# A minibinder against a CBM2 domain-containing protein

The target was a CBM2 domain-containing protein from Lachnospiraceae. Its site was a surface of strands and loops bearing several aromatic side chains.

Target sequence: MKPSVAPSVAPSVAPSVAPSAEPSVAPVSGVTCKYKVVSDWGSSFQGEIVVTNNSGKTLNGWTLTCDYNCQITSLWNALFVGQTGTKVTVKNPSWDANLADGQSVTISFIASGTDKSAPTNMIVK

Starting binder, 86 residues: GEEEKYPGEENLSPKNRRIVKRVAEKYGVNYEVLLERGSASSSNAYYHLLPFFIERYRKQGLSAKEARKKAVKTIKDEYGITEDSD

Structure prediction before any mutation:
Amino acid sequence: MKPSVAPSVAPSVAPSVAPSAEPSVAPVSGVTCKYKVVSDWGSSFQGEIVVTNNSGKTLNGWTLTCDYNCQITSLWNALFVGQTGTKVTVKNPSWDANLADGQSVTISFIASGTDKSAPTNMIVK
Amino acid sequence: GEEEKYPGEENLSPKNRRIVKRVAEKYGVNYEVLLERGSASSSNAYYHLLPFFIERYRKQGLSAKEARKKAVKTIKDEYGITEDSD
């Protein structure tokens, strides 16, 4: 009996955040949002929300709102309108308002704290 | 042109815009890309520069924690900006 061991990669990739809420919200039908944590610094971390447009048409301007437990301190590839309590509002930047059918934008951000739970109520308009 | 506004610039003082431009020039990166990084909250360029330096140090092989520490130090030592300045 030959044990098939795959020890070439350490199992350190278990994400501490499960996508327990399926972040597929579409007031524009066919737009989805996917969240992941990409770096962890202990008392802060880097996350991403990938917005994918499969609506069949180009979005000319978009706004994402969601509830997120951590404070966002920096955000890029989009315009951080603000965060009040948990309520986050993000918009396309003025230079990149168009999101063509089949295209994605990766909203990257730094969050303070340790709560890696996915945003809830992610809505793109 | 007086119409050269970039959305991220509205949050930055003229002095802080100069700092972002100096970083863009020094590292050969697009000024507008740096501006996109920190539209979050204040006239403090710290939040625009932090993600840029973190990514640079991660690409140099530093761990996530070491990269952030070094980025914070670089921003303070080279540009005189801290998180507490916002």

All structures and binding effects described here were predicted by computation, not measured. Each variant was compared with the parent sequence, the best design up to that point, and its replacements were discarded unless stated otherwise.

## E55R and K65R

Binder Glu55, in helix 4, grazed target Trp76, while Lys65, in helix 5, grazed target Asp40 and Trp41. Together, the replacements were predicted to be detrimental to binding. No reliable pose emerged, and neither arginine could be blamed individually.

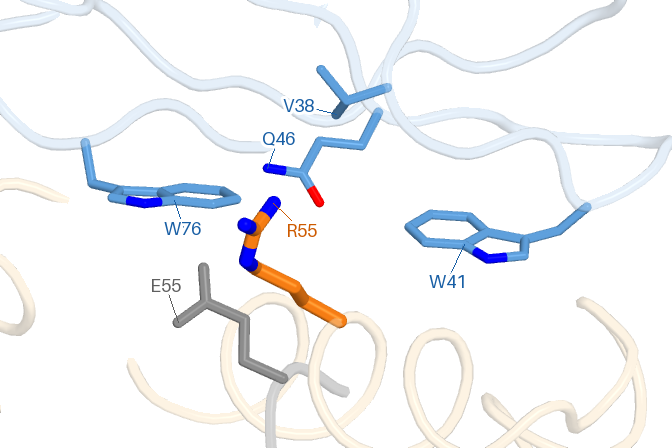
E55R with target Val38, Trp41, Gln46 and Trp76, showing the old side chain in gray, the new in orange and target residues in blue. Throughout, dashed lines are the polar contacts of just the one model drawn; a bond that most other predictions lack is treated as absent in the text.

## R37E

Binder Arg37, in helix 3, lay against target Trp76 and shared a backbone hydrogen bond with target Leu75. In predicted binding, the advantage went to the parent sequence. The variant's placement was uncertain; glutamate's shorter hydrocarbon stem may have covered the indole ring poorly.

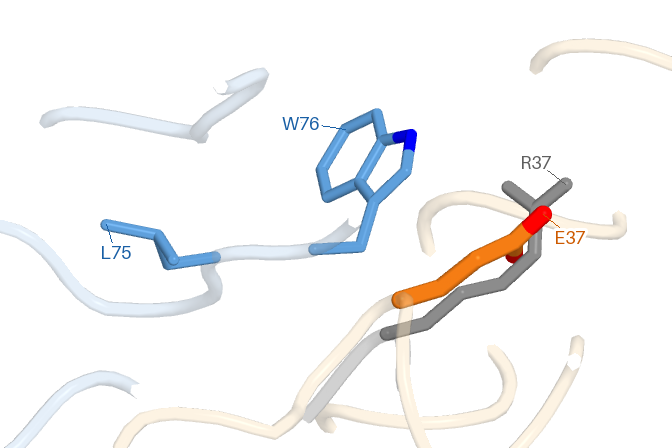
R37E, overlaid on the parent's pose, with target Leu75 and Trp76.

## R37M and L49I

The same arginine over target Trp76 was replaced alongside binder Leu49, a helix 4 residue without steady target contact. The binding outlook was likely positive, and both replacements entered the parent sequence.

Met37 still rested on target Trp76, the backbone bond to target Leu75 passed to binder Gly38, and Ile49 made no steady contact. Methionine's flexible, nonpolar chain plausibly suited the indole, although its effect was not isolated.

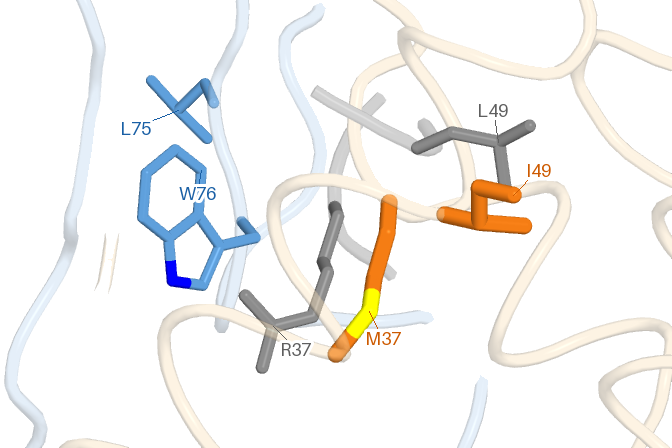
R37M and L49I with target Leu75 and Trp76.

## P51Y and R68K

Binder Pro51, in helix 4, contacted target Trp76, and Arg68, in helix 5, contacted target Trp41. Modelled binding was impaired, with no dependable pose. Tyrosine may have been too bulky, or lysine may have lacked a flat group to set against tryptophan.

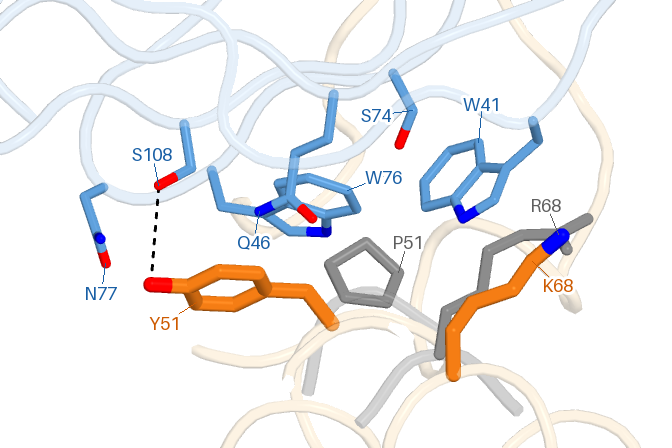
P51Y and R68K with target Trp41, Gln46, Ser74 and Trp76.

## A64K

Binder Ala64, in helix 5, sat against target Val38. The computed verdict was strongly destabilizing for binding. No trustworthy complex was obtained, but a long, charged chain probably fitted badly where a methyl group had met valine.

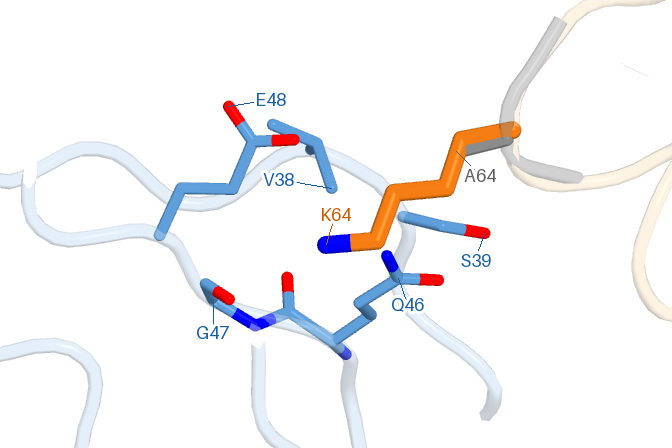
A64K, overlaid on the parent's pose, with target Val38, Ser39 and Gln46.

## E36N, S39L and A40D

Binder Glu36, in helix 3, contacted target Leu79, Ser94 and Trp95, hydrogen-bonding to the serine. In the following binder loop, Ser39 brushed target Leu75, Leu79 and Phe80, while Ala40 met target Ser74 and Phe80. The combination was predicted to harm binding. Its geometry remained unresolved; placing aspartate beside a phenyl ring was one possible cost.

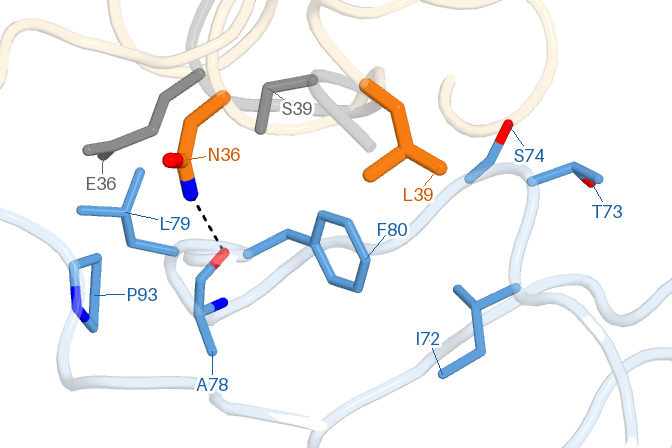
E36N and S39L with target Ser74, Leu79 and Phe80.

## E36N, Y47K and E55L

Binder Glu36 lay against target Leu79, Ser94 and Trp95. In helix 4, Tyr47 skimmed target Ser74, and Glu55 now leaned on target Trp76 and hydrogen-bonded to it. The prediction favored the parent sequence by a wide margin. Lost hydrogen bonds may have contributed, though no credible pose was available to show this.

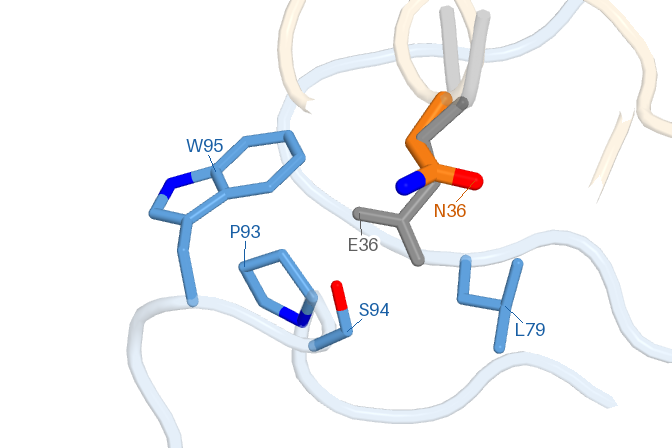
E36N, overlaid on the parent's pose, with target Leu79, Ser94 and Trp95.

## L50Q, I54L and A64G

In binder helix 4, Leu50 lightly touched target Ile110 and Ile54 met target Trp76; in helix 5, Ala64 adjoined target Val38. The computed binding outlook was strongly negative, and the variant could not be placed reliably. Glutamine and glycine may have eroded nonpolar contact, with glycine also loosening its helix.

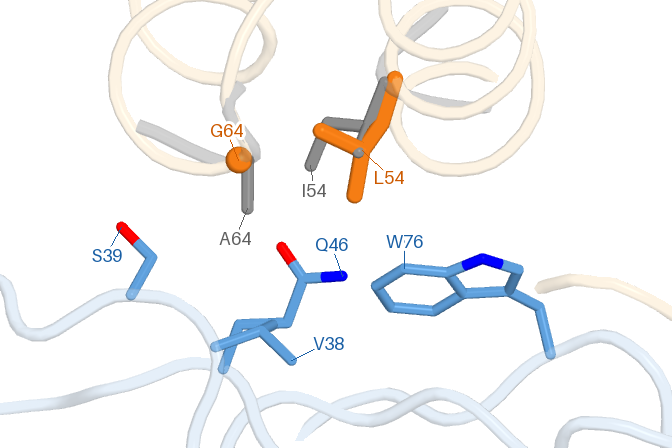
I54L and A64G, overlaid on the parent's pose, with target Val38 and Trp76.

## G38Y and E55W

The binder's loop residue Gly38 supplied the backbone bond to target Leu75, while Glu55 bonded to target Trp76. Predicted binding was severely impaired, leaving no settled arrangement. Tyrosine might have distorted the loop, and tryptophan could not have replaced glutamate as a hydrogen-bond acceptor.

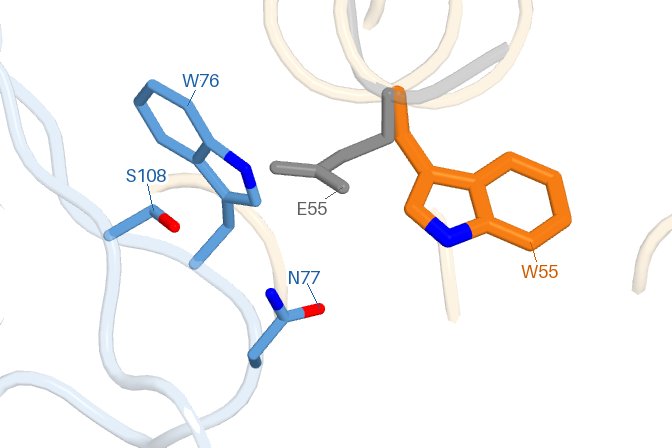
E55W, overlaid on the parent's pose, with target Trp76, Asn77 and Ser108.

## E55L

Here binder Glu55, the hydrogen-bond partner of target Trp76, was replaced alone. The change was computed to destabilize binding. Although the new contacts were uncertain, the result suggested that a carboxylate accepting the indole NH offered something hydrocarbon could not.

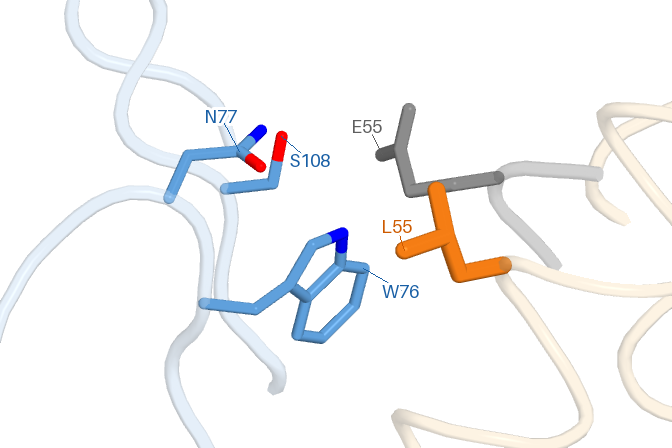
E55L with target Trp76, Asn77 and Ser108.

## P7I, I54L and E55F

Binder Pro7, in helix 1, just reached target Leu79, while binder Ile54 and Glu55 both engaged target Trp76. These replacements were predicted to be detrimental to binding. No clear pose resulted. Losing the acceptor at position 55 was again a plausible cause, although the other changes could have contributed.

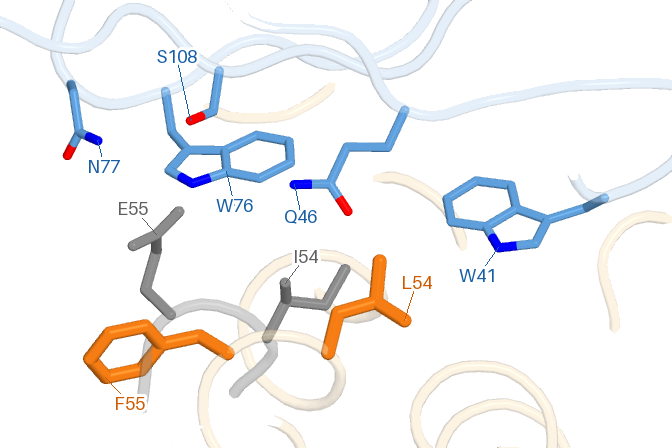
I54L and E55F with target Trp41, Gln46 and Trp76.

## R68H

Binder Arg68 rested against target Trp41. In predicted binding, the variant held a large advantage, and it became the parent sequence.

His68 kept that contact, and the pose shifted. Binder Tyr47 settled against target Thr73, and binder Leu50 against target Ile110. The backbone bond to target Leu75 returned from Gly38 to Met37, while binder Glu36 lost its packing against target Ser94 and its bond to that residue's backbone. The compact imidazole may have fitted the indole better, allowing helix 4 to seat more closely.

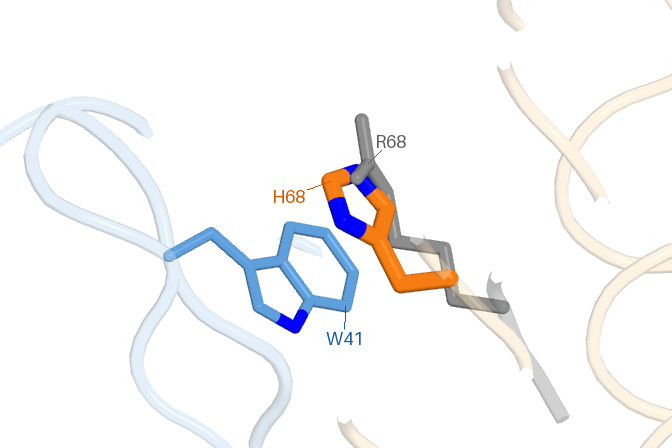
R68H with target Trp41.

## S42L

Binder Ser42 occupied a loop and had no persistent contact with the target. The predicted binding outlook was markedly negative, and no convincing pose was found. Contacts did not explain this result; the loop's shape may have depended on a small, polar residue.

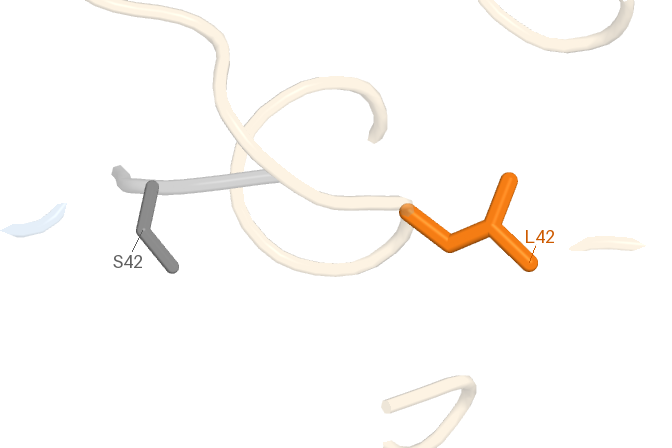
S42L, overlaid on the parent's pose, with no target residue close enough to draw.

## E36W, P51F and H68V

Binder Glu36 touched target Leu79 and bonded to target Ser94. Binder Pro51 met target Ser74 and Trp76, and binder His68 met target Trp41. Modelled binding was greatly impaired, with the orientation left in doubt. Crowding by the new aromatics and loss of the histidine ring were both possible causes.

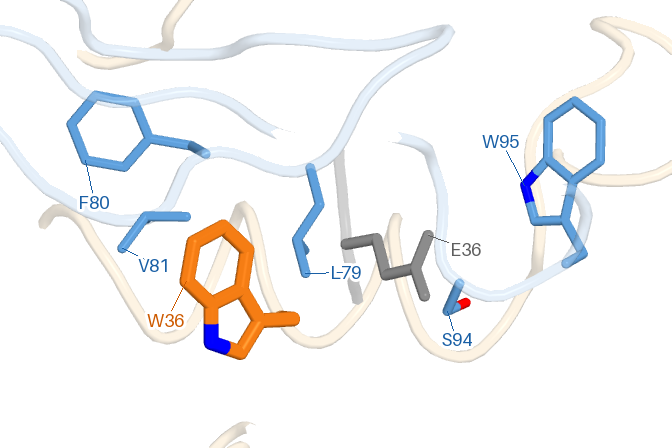
E36W, overlaid on the parent's pose, with target Leu79, Ser94 and Trp95.

## Y47V

Binder Tyr47 lay on target Thr73 and made a backbone hydrogen bond to target Ser74. The computed verdict was destabilizing for binding.

Val47 only grazed those residues, probably because it lacked tyrosine's reach. The pose shifted, and binder Ala40 lost contact with target Ile72 and Thr73, while the bond to target Leu75 moved to Gly38. Regained contacts, including binder Ile54 against target Trp76, evidently did not compensate.

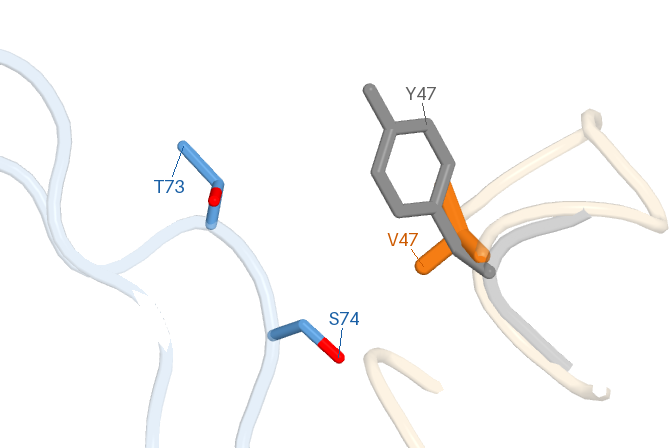
Y47V with target Thr73 and Ser74, the parent overlaid on the new pose.

## A40F and P51I

Binder Ala40 nestled against target Ile72, Thr73 and Phe80, and binder Pro51 against target Ser74 and Trp76. The predicted advantage lay heavily with the parent sequence.

Phe40 additionally reached target Ser74 and Leu75, and Ile51 reached target Ile110. However, the pose shifted, breaking the backbone bonds from Met37 to target Leu75 and from Lys65 to target Ser39. Binder Glu55 switched its hydrogen bond from target Trp76 to Gln46. The added bulk apparently bought contact at the expense of hydrogen-bond alignment.

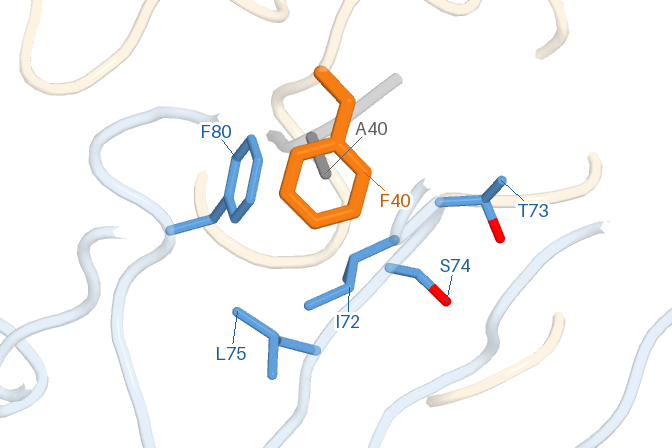
A40F with target Ile72, Thr73, Ser74, Leu75 and Phe80.

## V33E, A40P and I54M

Binder Val33, in helix 3, made glancing contact with target Trp95. Binder Ala40 met target Ile72, Thr73 and Phe80, and binder Ile54 now lay against target Trp41. The binding outlook was likely positive, and all three replacements were kept.

Glu33 settled against target Trp95, Pro40 retained contact with target Phe80, and Met54 spanned target Trp41, Trp76 and Ile110. Binder Ser39 gained packing and a backbone bond with target Thr73. Proline may have preorganized the loop while methionine filled a nonpolar gap, but their contributions and that of Glu33 were not separated.

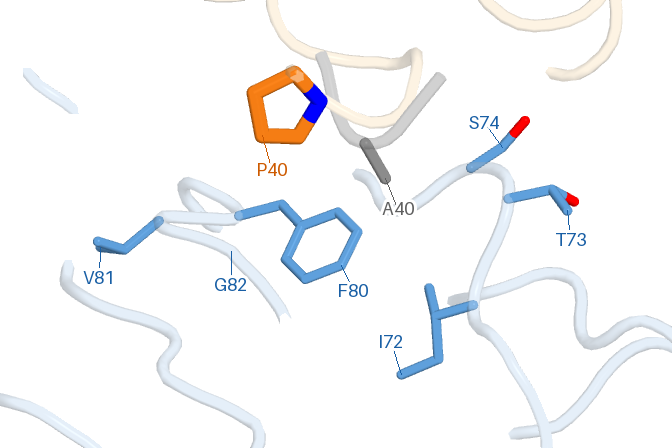
A40P with target Ile72, Thr73, Ser74 and Phe80.

## The final design and the preferences of the site

The best design carried V33E, R37M, A40P, L49I, I54M and R68H. It was predicted to bind far better than the starting binder, through a confidently modelled interface.

Final sequence: GEEEKYPGEENLSPKNRRIVKRVAEKYGVNYEELLEMGSPSSSNAYYHILPFFMERYRKQGLSAKEAHKKAVKTIKDEYGITEDSD

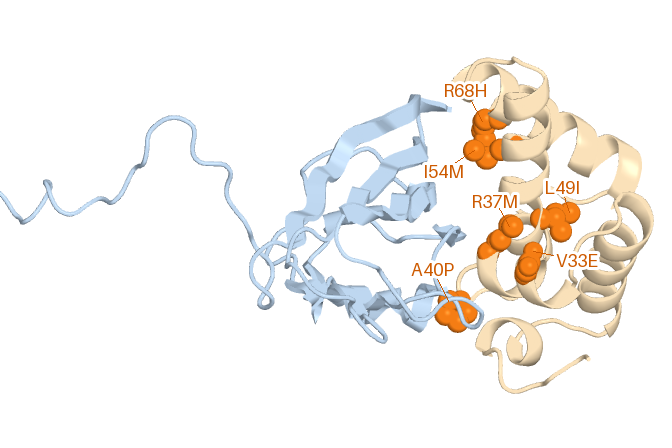
The final complex, with the target pale blue, the binder pale orange and side chains differing from the start as orange spheres.

The predictions favored a binder that covered target Trp41 and Trp76 while pairing its backbone, at positions 37 and 39, with target Leu75 and Thr73. Single replacements gave the clearest preferences: histidine at 68 against target Trp41, a hydrogen-bond-accepting glutamate at 55 beside target Trp76, and tyrosine's reach at 47 over target Thr73. Flexible methionines at 37 and 54, proline at 40 against target Phe80, and glutamate at 33 against target Trp95 were favored only as parts of combinations.

The predictions disfavored glutamate at binder position 37, leucine in place of the small Ser42, and lysine in place of Ala64. Bulky residues at 38, 40 and 51 also appeared only in poorer variants, always alongside other changes. Overall, they favored added packing that left the backbone hydrogen bonds across the interface in place.